# A nanobody against a copper-binding protein from Sulfitobacter sabulilitoris

The surface covered by the binder in this study consists mostly of loops, bordered by a few strand residues, and mixes hydrophobic side chains with polar and positively charged ones. It belongs to a copper-binding protein from Sulfitobacter sabulilitoris, and the sequence used may represent a single domain.

Target sequence: MMVLRATTALGSRKTGACPMLMITRRSAVLAPLAAVFVPTPARSALRHEVVIRNMAFQPASLSIRPGDSVTWVNRGLSRHTVTGTQGRWNTGVLPPGSAATVTFTELGTHAYFCSIHPSMKGRIIVN

Starting nanobody (VHH): DVQLVESGGGLVQPGGSLRLSCAASESIAGIDNLAWYRQGPGEQRELVAVISSGGLTDYADSVKGRFTISRDNAKNMVYLLMSNLRPEDTAVYYCNREGGSPWGQGTQVTVSS

Residues are numbered sequentially along each chain, without an antibody numbering scheme. On the target, the loops contributed N54 and M55, the stretch G76, L77, S78 and R79, and the stretch I116, H117, P118 and S119. The strands added R53, Q58 and K121.

All structures and binding changes here were computed by a structure prediction model, and none was measured. Each design was compared with its parent, the best design up to that point. The first parent was the starting nanobody, which the model could not place reliably on the target.

## 1. N33F+E98V

N33F+E98V was predicted to weaken binding. It replaced an amide in the binder's CDR1 and an acid in CDR3 with hydrophobic side chains. Neither parent nor variant had a dependable position on the target, so no contact could explain the loss.

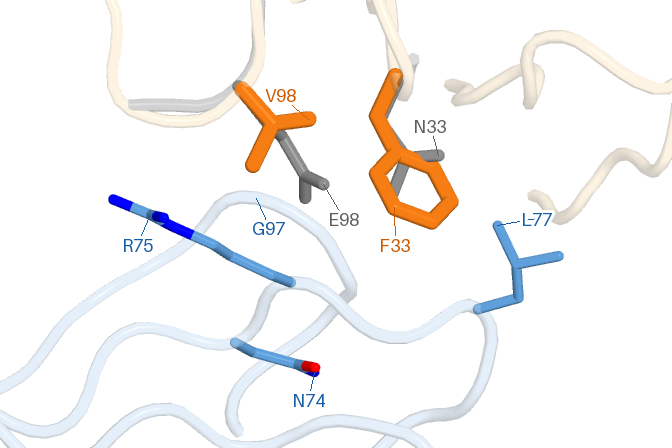
N33F+E98V near target N74, R75, L77 and G97, with the parent overlaid on the new pose and old side chains in gray, new ones in orange and target residues in blue. These views use one predicted model apiece and draw its polar contacts as dashes; the text follows the consensus of the predictions, so the two can differ.

## 2. V50M+Y59H

Weaker binding was also predicted for V50M+Y59H. In CDR2, a compact valine became a long, flexible methionine, and a tyrosine became a smaller, more polar histidine. The binder's placement remained uncertain, and the starting sequence was kept.

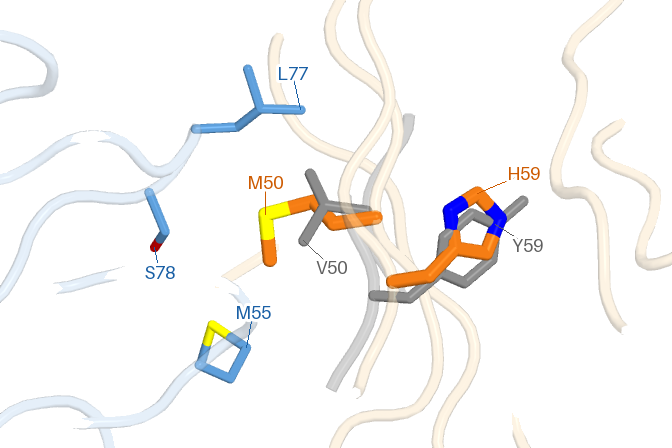
V50M+Y59H with target M55, L77 and S78.

## 3. N33S+E98K

With N33S+E98K, predicted binding weakened. The pair shortened the CDR1 side chain and reversed a charge in CDR3, but no trustworthy complex emerged to show which mattered.

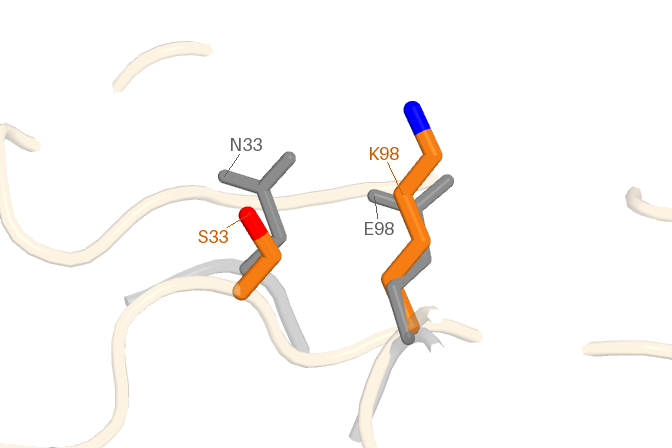
N33S+E98K, with the parent overlaid on the new pose and no target residue near enough to draw.

## 4. N33Q

N33Q on its own was predicted to weaken binding. Glutamine keeps the amide and extends it by one methylene, so even a conservative change here was unfavorable. The binding geometry stayed unresolved.

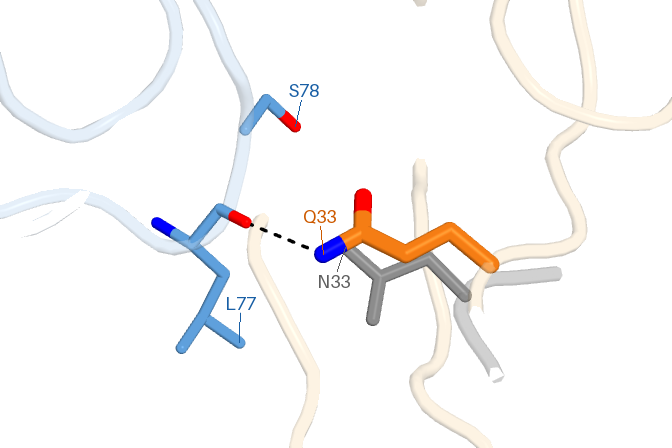
N33Q with target L77 and S78.

## 5. D58L+Y59N

The model predicted that D58L+Y59N would weaken binding. These neighboring CDR2 positions lost a negative charge and an aromatic ring, respectively. Again, the complex was too uncertain to interpret.

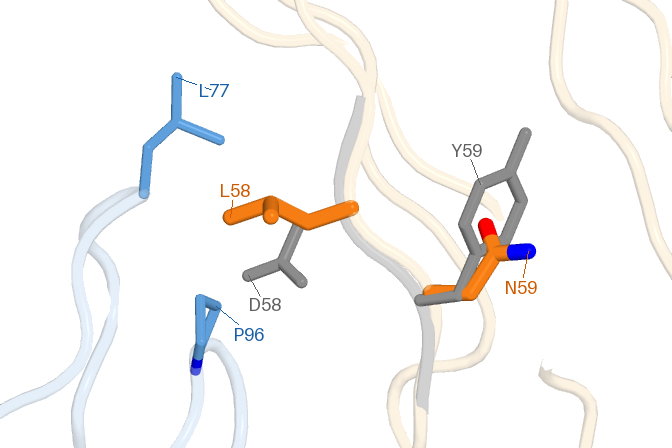
D58L+Y59N near target L77 and P96, with the parent overlaid on the new pose.

## 6. N33W+D58H

N33W+D58H lowered the predicted binding strength. Rings took the place of small polar side chains in CDR1 and CDR2, yet the added surface did not settle the binder onto a definite site.

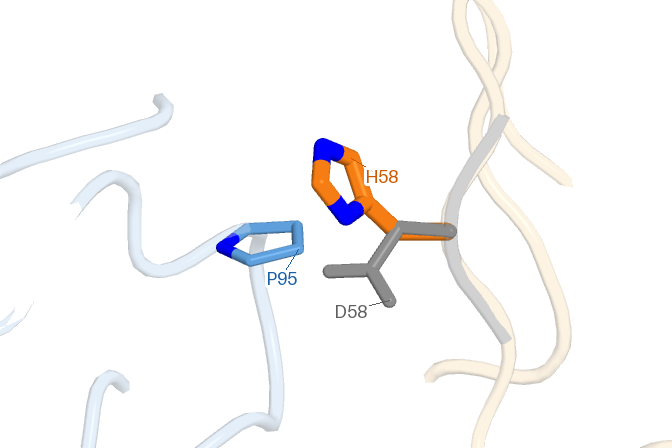
D58H near target P95, with the parent overlaid on the new pose.

## 7. N33R+D58A

Binding was predicted to weaken with N33R+D58A. Both changes made the binder more positive, by adding an arginine and removing an aspartate. Without a reliable structure, charge could not be established as the cause.

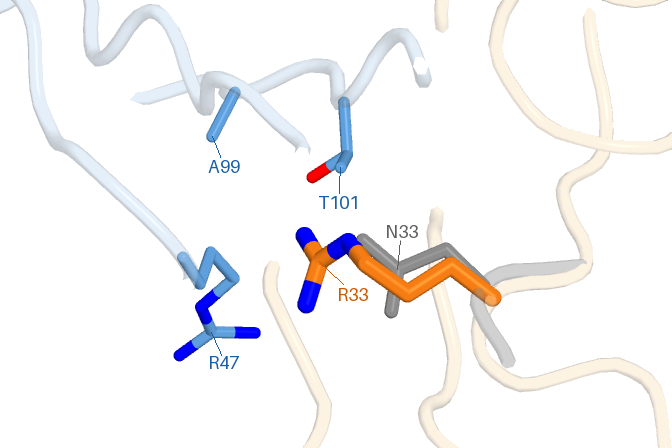
N33R near target R47, A99 and T101, with the parent overlaid on the new pose.

## 8. N33H+Y59N

For N33H+Y59N, the prediction was weaker binding. CDR1 gained an imidazole and CDR2 lost a phenol ring, while the docking remained ambiguous. No design that replaced binder N33 had improved on the starting sequence, which was still the parent.

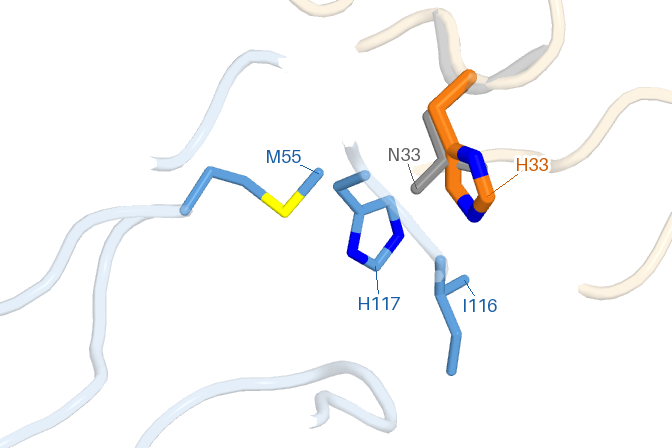
N33H near target M55, I116 and H117, with the parent overlaid on the new pose.

## 9. S52N

S52N was predicted to strengthen binding. The binder now took up a well-defined position, with the new CDR2 asparagine just grazing target L77. Nearby, binder L56 and D58 rested against that leucine, and D58 formed a hydrogen bond to its backbone.

The asparagine's own contact was too slight to explain the gain. It may have acted indirectly, by favoring a CDR2 shape that presented its neighbors to the target. This design became the parent.

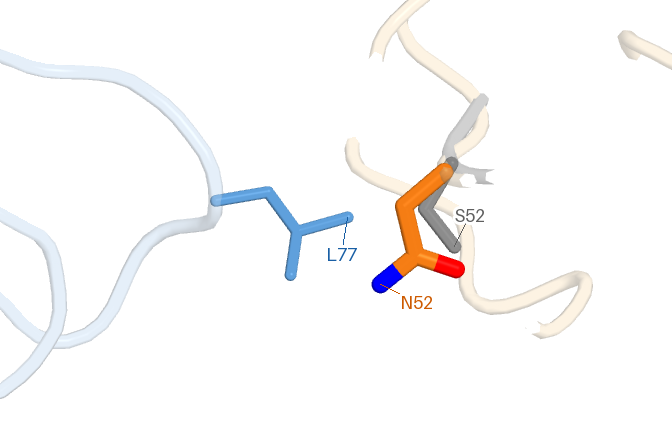
S52N with target L77.

## 10. L56Y+D58F

L56Y+D58F was predicted to weaken binding greatly. In the parent, both CDR2 residues lay against target L77, and in the variant the binder could no longer be placed with confidence. Phenylalanine cannot reproduce the aspartate's hydrogen bond to the target backbone, and the large rings may also have crowded L77. Either change could have been responsible, and neither was kept.

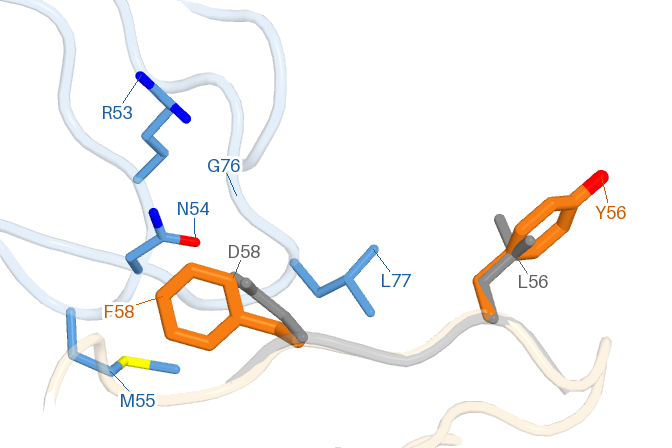
L56Y+D58F overlaid on the parent's pose, with target R53, N54, M55, G76 and L77.

## 11. D58E+G99Y

A large gain in binding was predicted for D58E+G99Y. Binder D58 had reached only target L77. The longer glutamate formed hydrogen bonds to the backbone of both N54 and L77 and nestled against target N54, M55, G76 and L77. Backbone NH groups are good partners for a carboxylate, and the extra methylene apparently let this one bridge adjacent loops.

In CDR3, G99 had made no consistent contact, whereas the tyrosine lay against target R79 and bonded to its backbone. An aromatic ring suits the long chain and flat charged end of an arginine. A hydrogen bond between the backbones of binder D61 and target N54 was lost. Both changes added contacts, so the credit could not be divided, and both passed into the new parent.

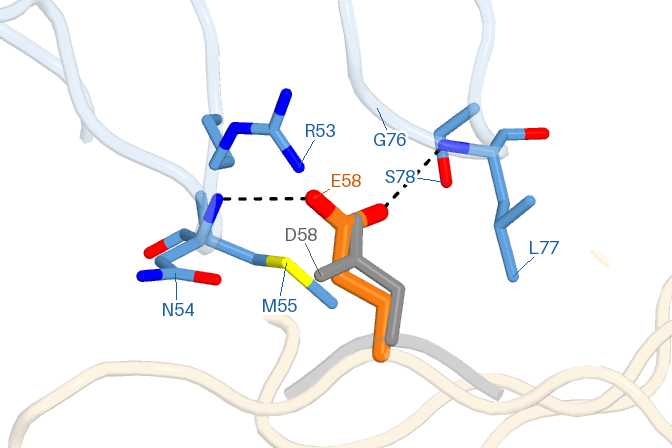
D58E with target R53, N54, M55, G76, L77 and S78.

## 12. E98A

E98A sharply weakened predicted binding. The parent's CDR3 glutamate had touched target S78 and formed a hydrogen bond with it. With alanine there, the model lost its confidence in the whole complex. Because the change was made alone, it showed how much depended on E98, probably as a polar anchor for CDR3. The glutamate was retained.

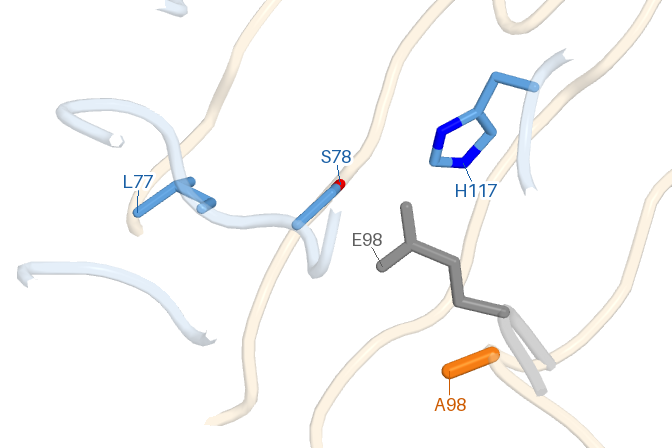
E98A overlaid on the parent's pose, with target L77, S78 and H117.

## 13. Y59F

Y59F left predicted binding essentially unchanged. Tyrosine and phenylalanine both only brushed target N54 and M55, which suggested that the hydroxyl contributed little at this CDR2 position. The parent stayed as it was.

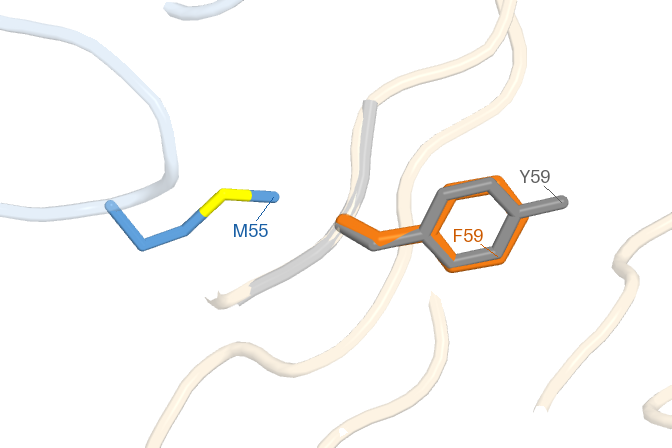
Y59F with target M55.

## 14. E58D+Y99D

E58D+Y99D was predicted to weaken binding. The shorter acid at binder position 58 still touched target M55 and L77, but it lost the backbone hydrogen bonds and no longer reached N54 or G76. At position 99, aspartate made no lasting contact where tyrosine had engaged target R79. Offering the arginine an opposite charge therefore produced no salt bridge. Both losses plausibly contributed, and the parent was kept.

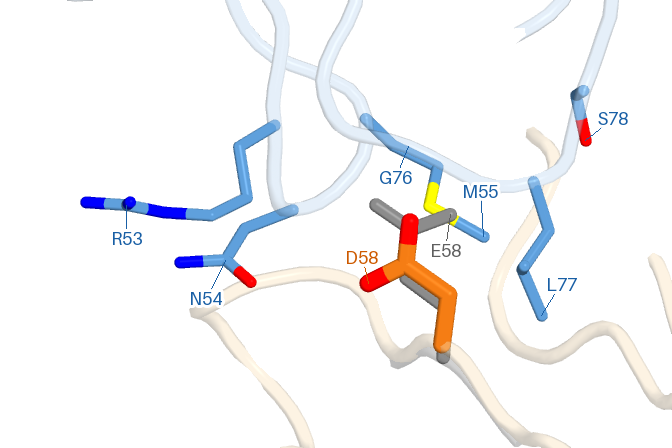
E58D with target R53, N54, M55, G76, L77 and S78.

## 15. E58D+E98Y

Much weaker binding was predicted for E58D+E98Y, and the binder had no reliable placement. The pair shortened the acid that held the backbone of target N54 and L77, and put a bulky ring in place of the acid that bonded to target S78. Since D58 had allowed a defined complex in designs 9 and 14, the removal of E98 seemed the likelier cause of the collapse, though it was not isolated here.

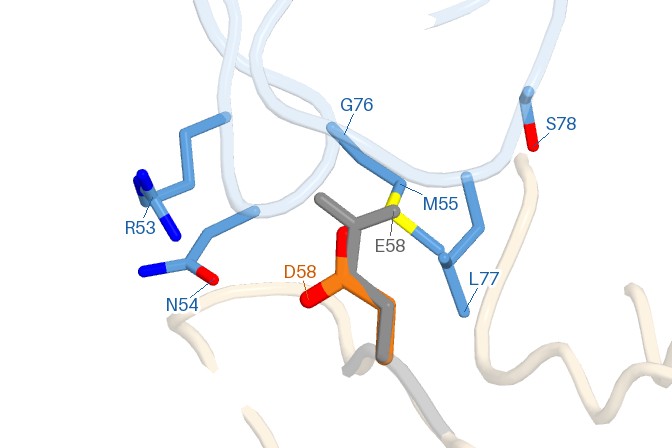
E58D overlaid on the parent's pose, with target R53, N54, M55, G76, L77 and S78.

## 16. Y59F+S101G

Y59F+S101G was predicted to strengthen binding. F59 only skimmed target N54 and M55, as the tyrosine had, and neither serine nor glycine at CDR3 position 101 made steady contact. The differences appeared elsewhere. Binder framework residue Q44 now leaned on target S119 and formed a hydrogen bond with K121. Binder E98 sat less closely against target S78, but kept its hydrogen bond there and gained one to H117.

Y59F alone had been neutral, so the comparison pointed to S101G, at least in the presence of F59. Glycine permits backbone angles that serine disfavors, and it may have let CDR3 and the framework settle differently. Both changes were carried forward.

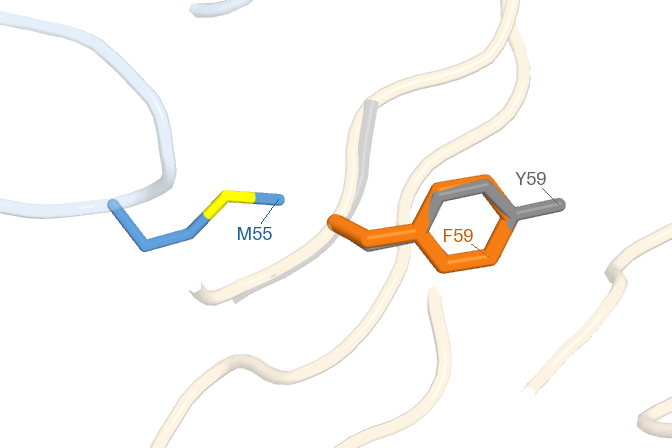
Y59F with target M55.

## 17. N52D+Y99G

Predicted binding weakened with N52D+Y99G. Aspartate at binder position 52 made the same marginal contact with target L77 as asparagine. The parent's Y99 had lain against target R79 and I116 and bonded to the R79 backbone, while glycine kept only a faint touch on R79.

Binder Q44 and E98 also lost their hydrogen bonds to target K121 and H117, although they gained contact with P118 and S78, respectively. Loss of the ring was the more visible explanation, but the new charge at position 52 may have contributed. The design was set aside.

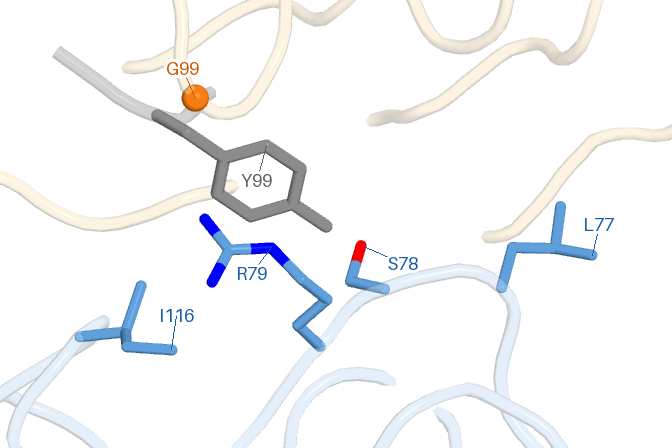
Y99G with target L77, S78, R79 and I116.

## 18. E58N+F59M

E58N+F59M was predicted to weaken binding severely, leaving no dependable complex. Asparagine is shorter than glutamate and uncharged, so it probably could not maintain the bridge between the backbones of target N54 and L77. Methionine replaced a ring that had made little contact, though that ring may have helped support CDR2. The parent was retained.

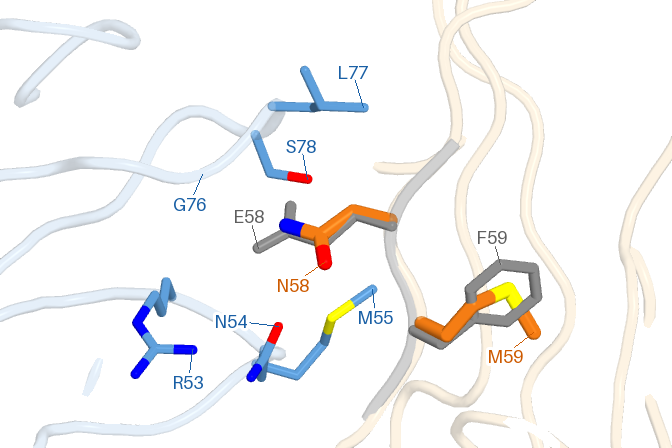
E58N+F59M overlaid on the parent's pose, with target R53, N54, M55, G76, L77 and S78.

## 19. F59A+E98Q

F59A+E98Q produced a large fall in predicted binding. Alanine still grazed target N54 but no longer M55. Glutamine kept the hydrogen bond to target S78 and lost the one to H117, suggesting that a neutral amide only partly replaced the carboxylate.

Binder Q44 also came away from target S119 and K121, and binder V50 from target M55. The loss thus spread across the interface and could not be assigned to either change alone.

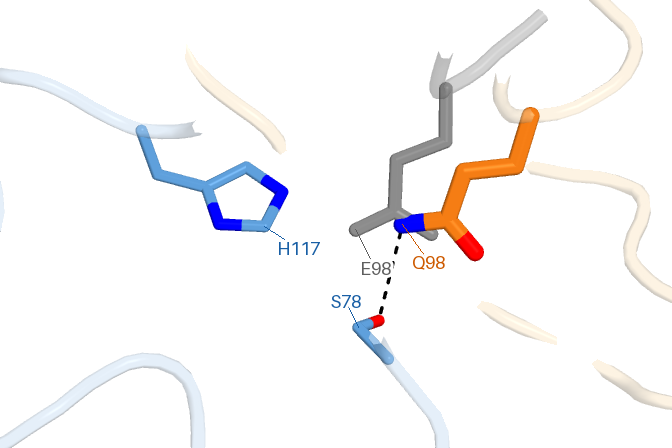
E98Q with target S78 and H117.

## The best design

Design 16 was the best overall. It carried S52N+D58E+Y59F+G99Y+S101G, had a confidently modelled interface and was predicted to bind far more strongly than the starting nanobody.

Final sequence: DVQLVESGGGLVQPGGSLRLSCAASESIAGIDNLAWYRQGPGEQRELVAVINSGGLTEFADSVKGRFTISRDNAKNMVYLLMSNLRPEDTAVYYCNREYGGPWGQGTQVTVSS

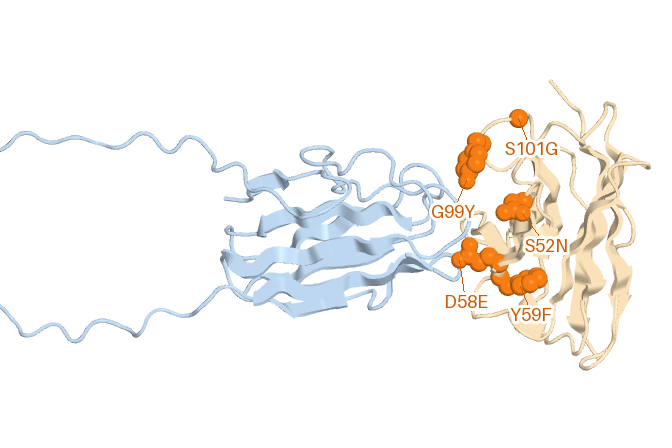
The final complex, with the target in pale blue, the binder in pale orange and side chains that differ from the start as orange spheres.

## What the target wants from a binder

The predictions favored a glutamate at binder position 58, long enough to bond to the backbone of target N54 and L77, and another at 98, directed at target S78 and H117. The evidence was clearest for E98, whose replacement alone was very costly. At 99 they favored tyrosine, lying against target R79 and I116.

Around these anchors, binder L47, V50 and L56 provided a hydrophobic surface for target M55 and L77, with L47 also meeting H117. Binder N33 bonded to the backbone of target L77, while framework D61 and Q44 bonded to target N54 and K121. The framework positions were never varied, so their preferences remained untested. Asparagine at binder position 52 and glycine at 101 seemed to help indirectly, and either tyrosine or phenylalanine served at 59.

The predictions argued against replacing N33 or E98, shortening or neutralizing E58, placing large rings at 56 and 58 together, or removing the ring at 59 or 99. Many of these cautions came from paired changes and are less certain for any single position.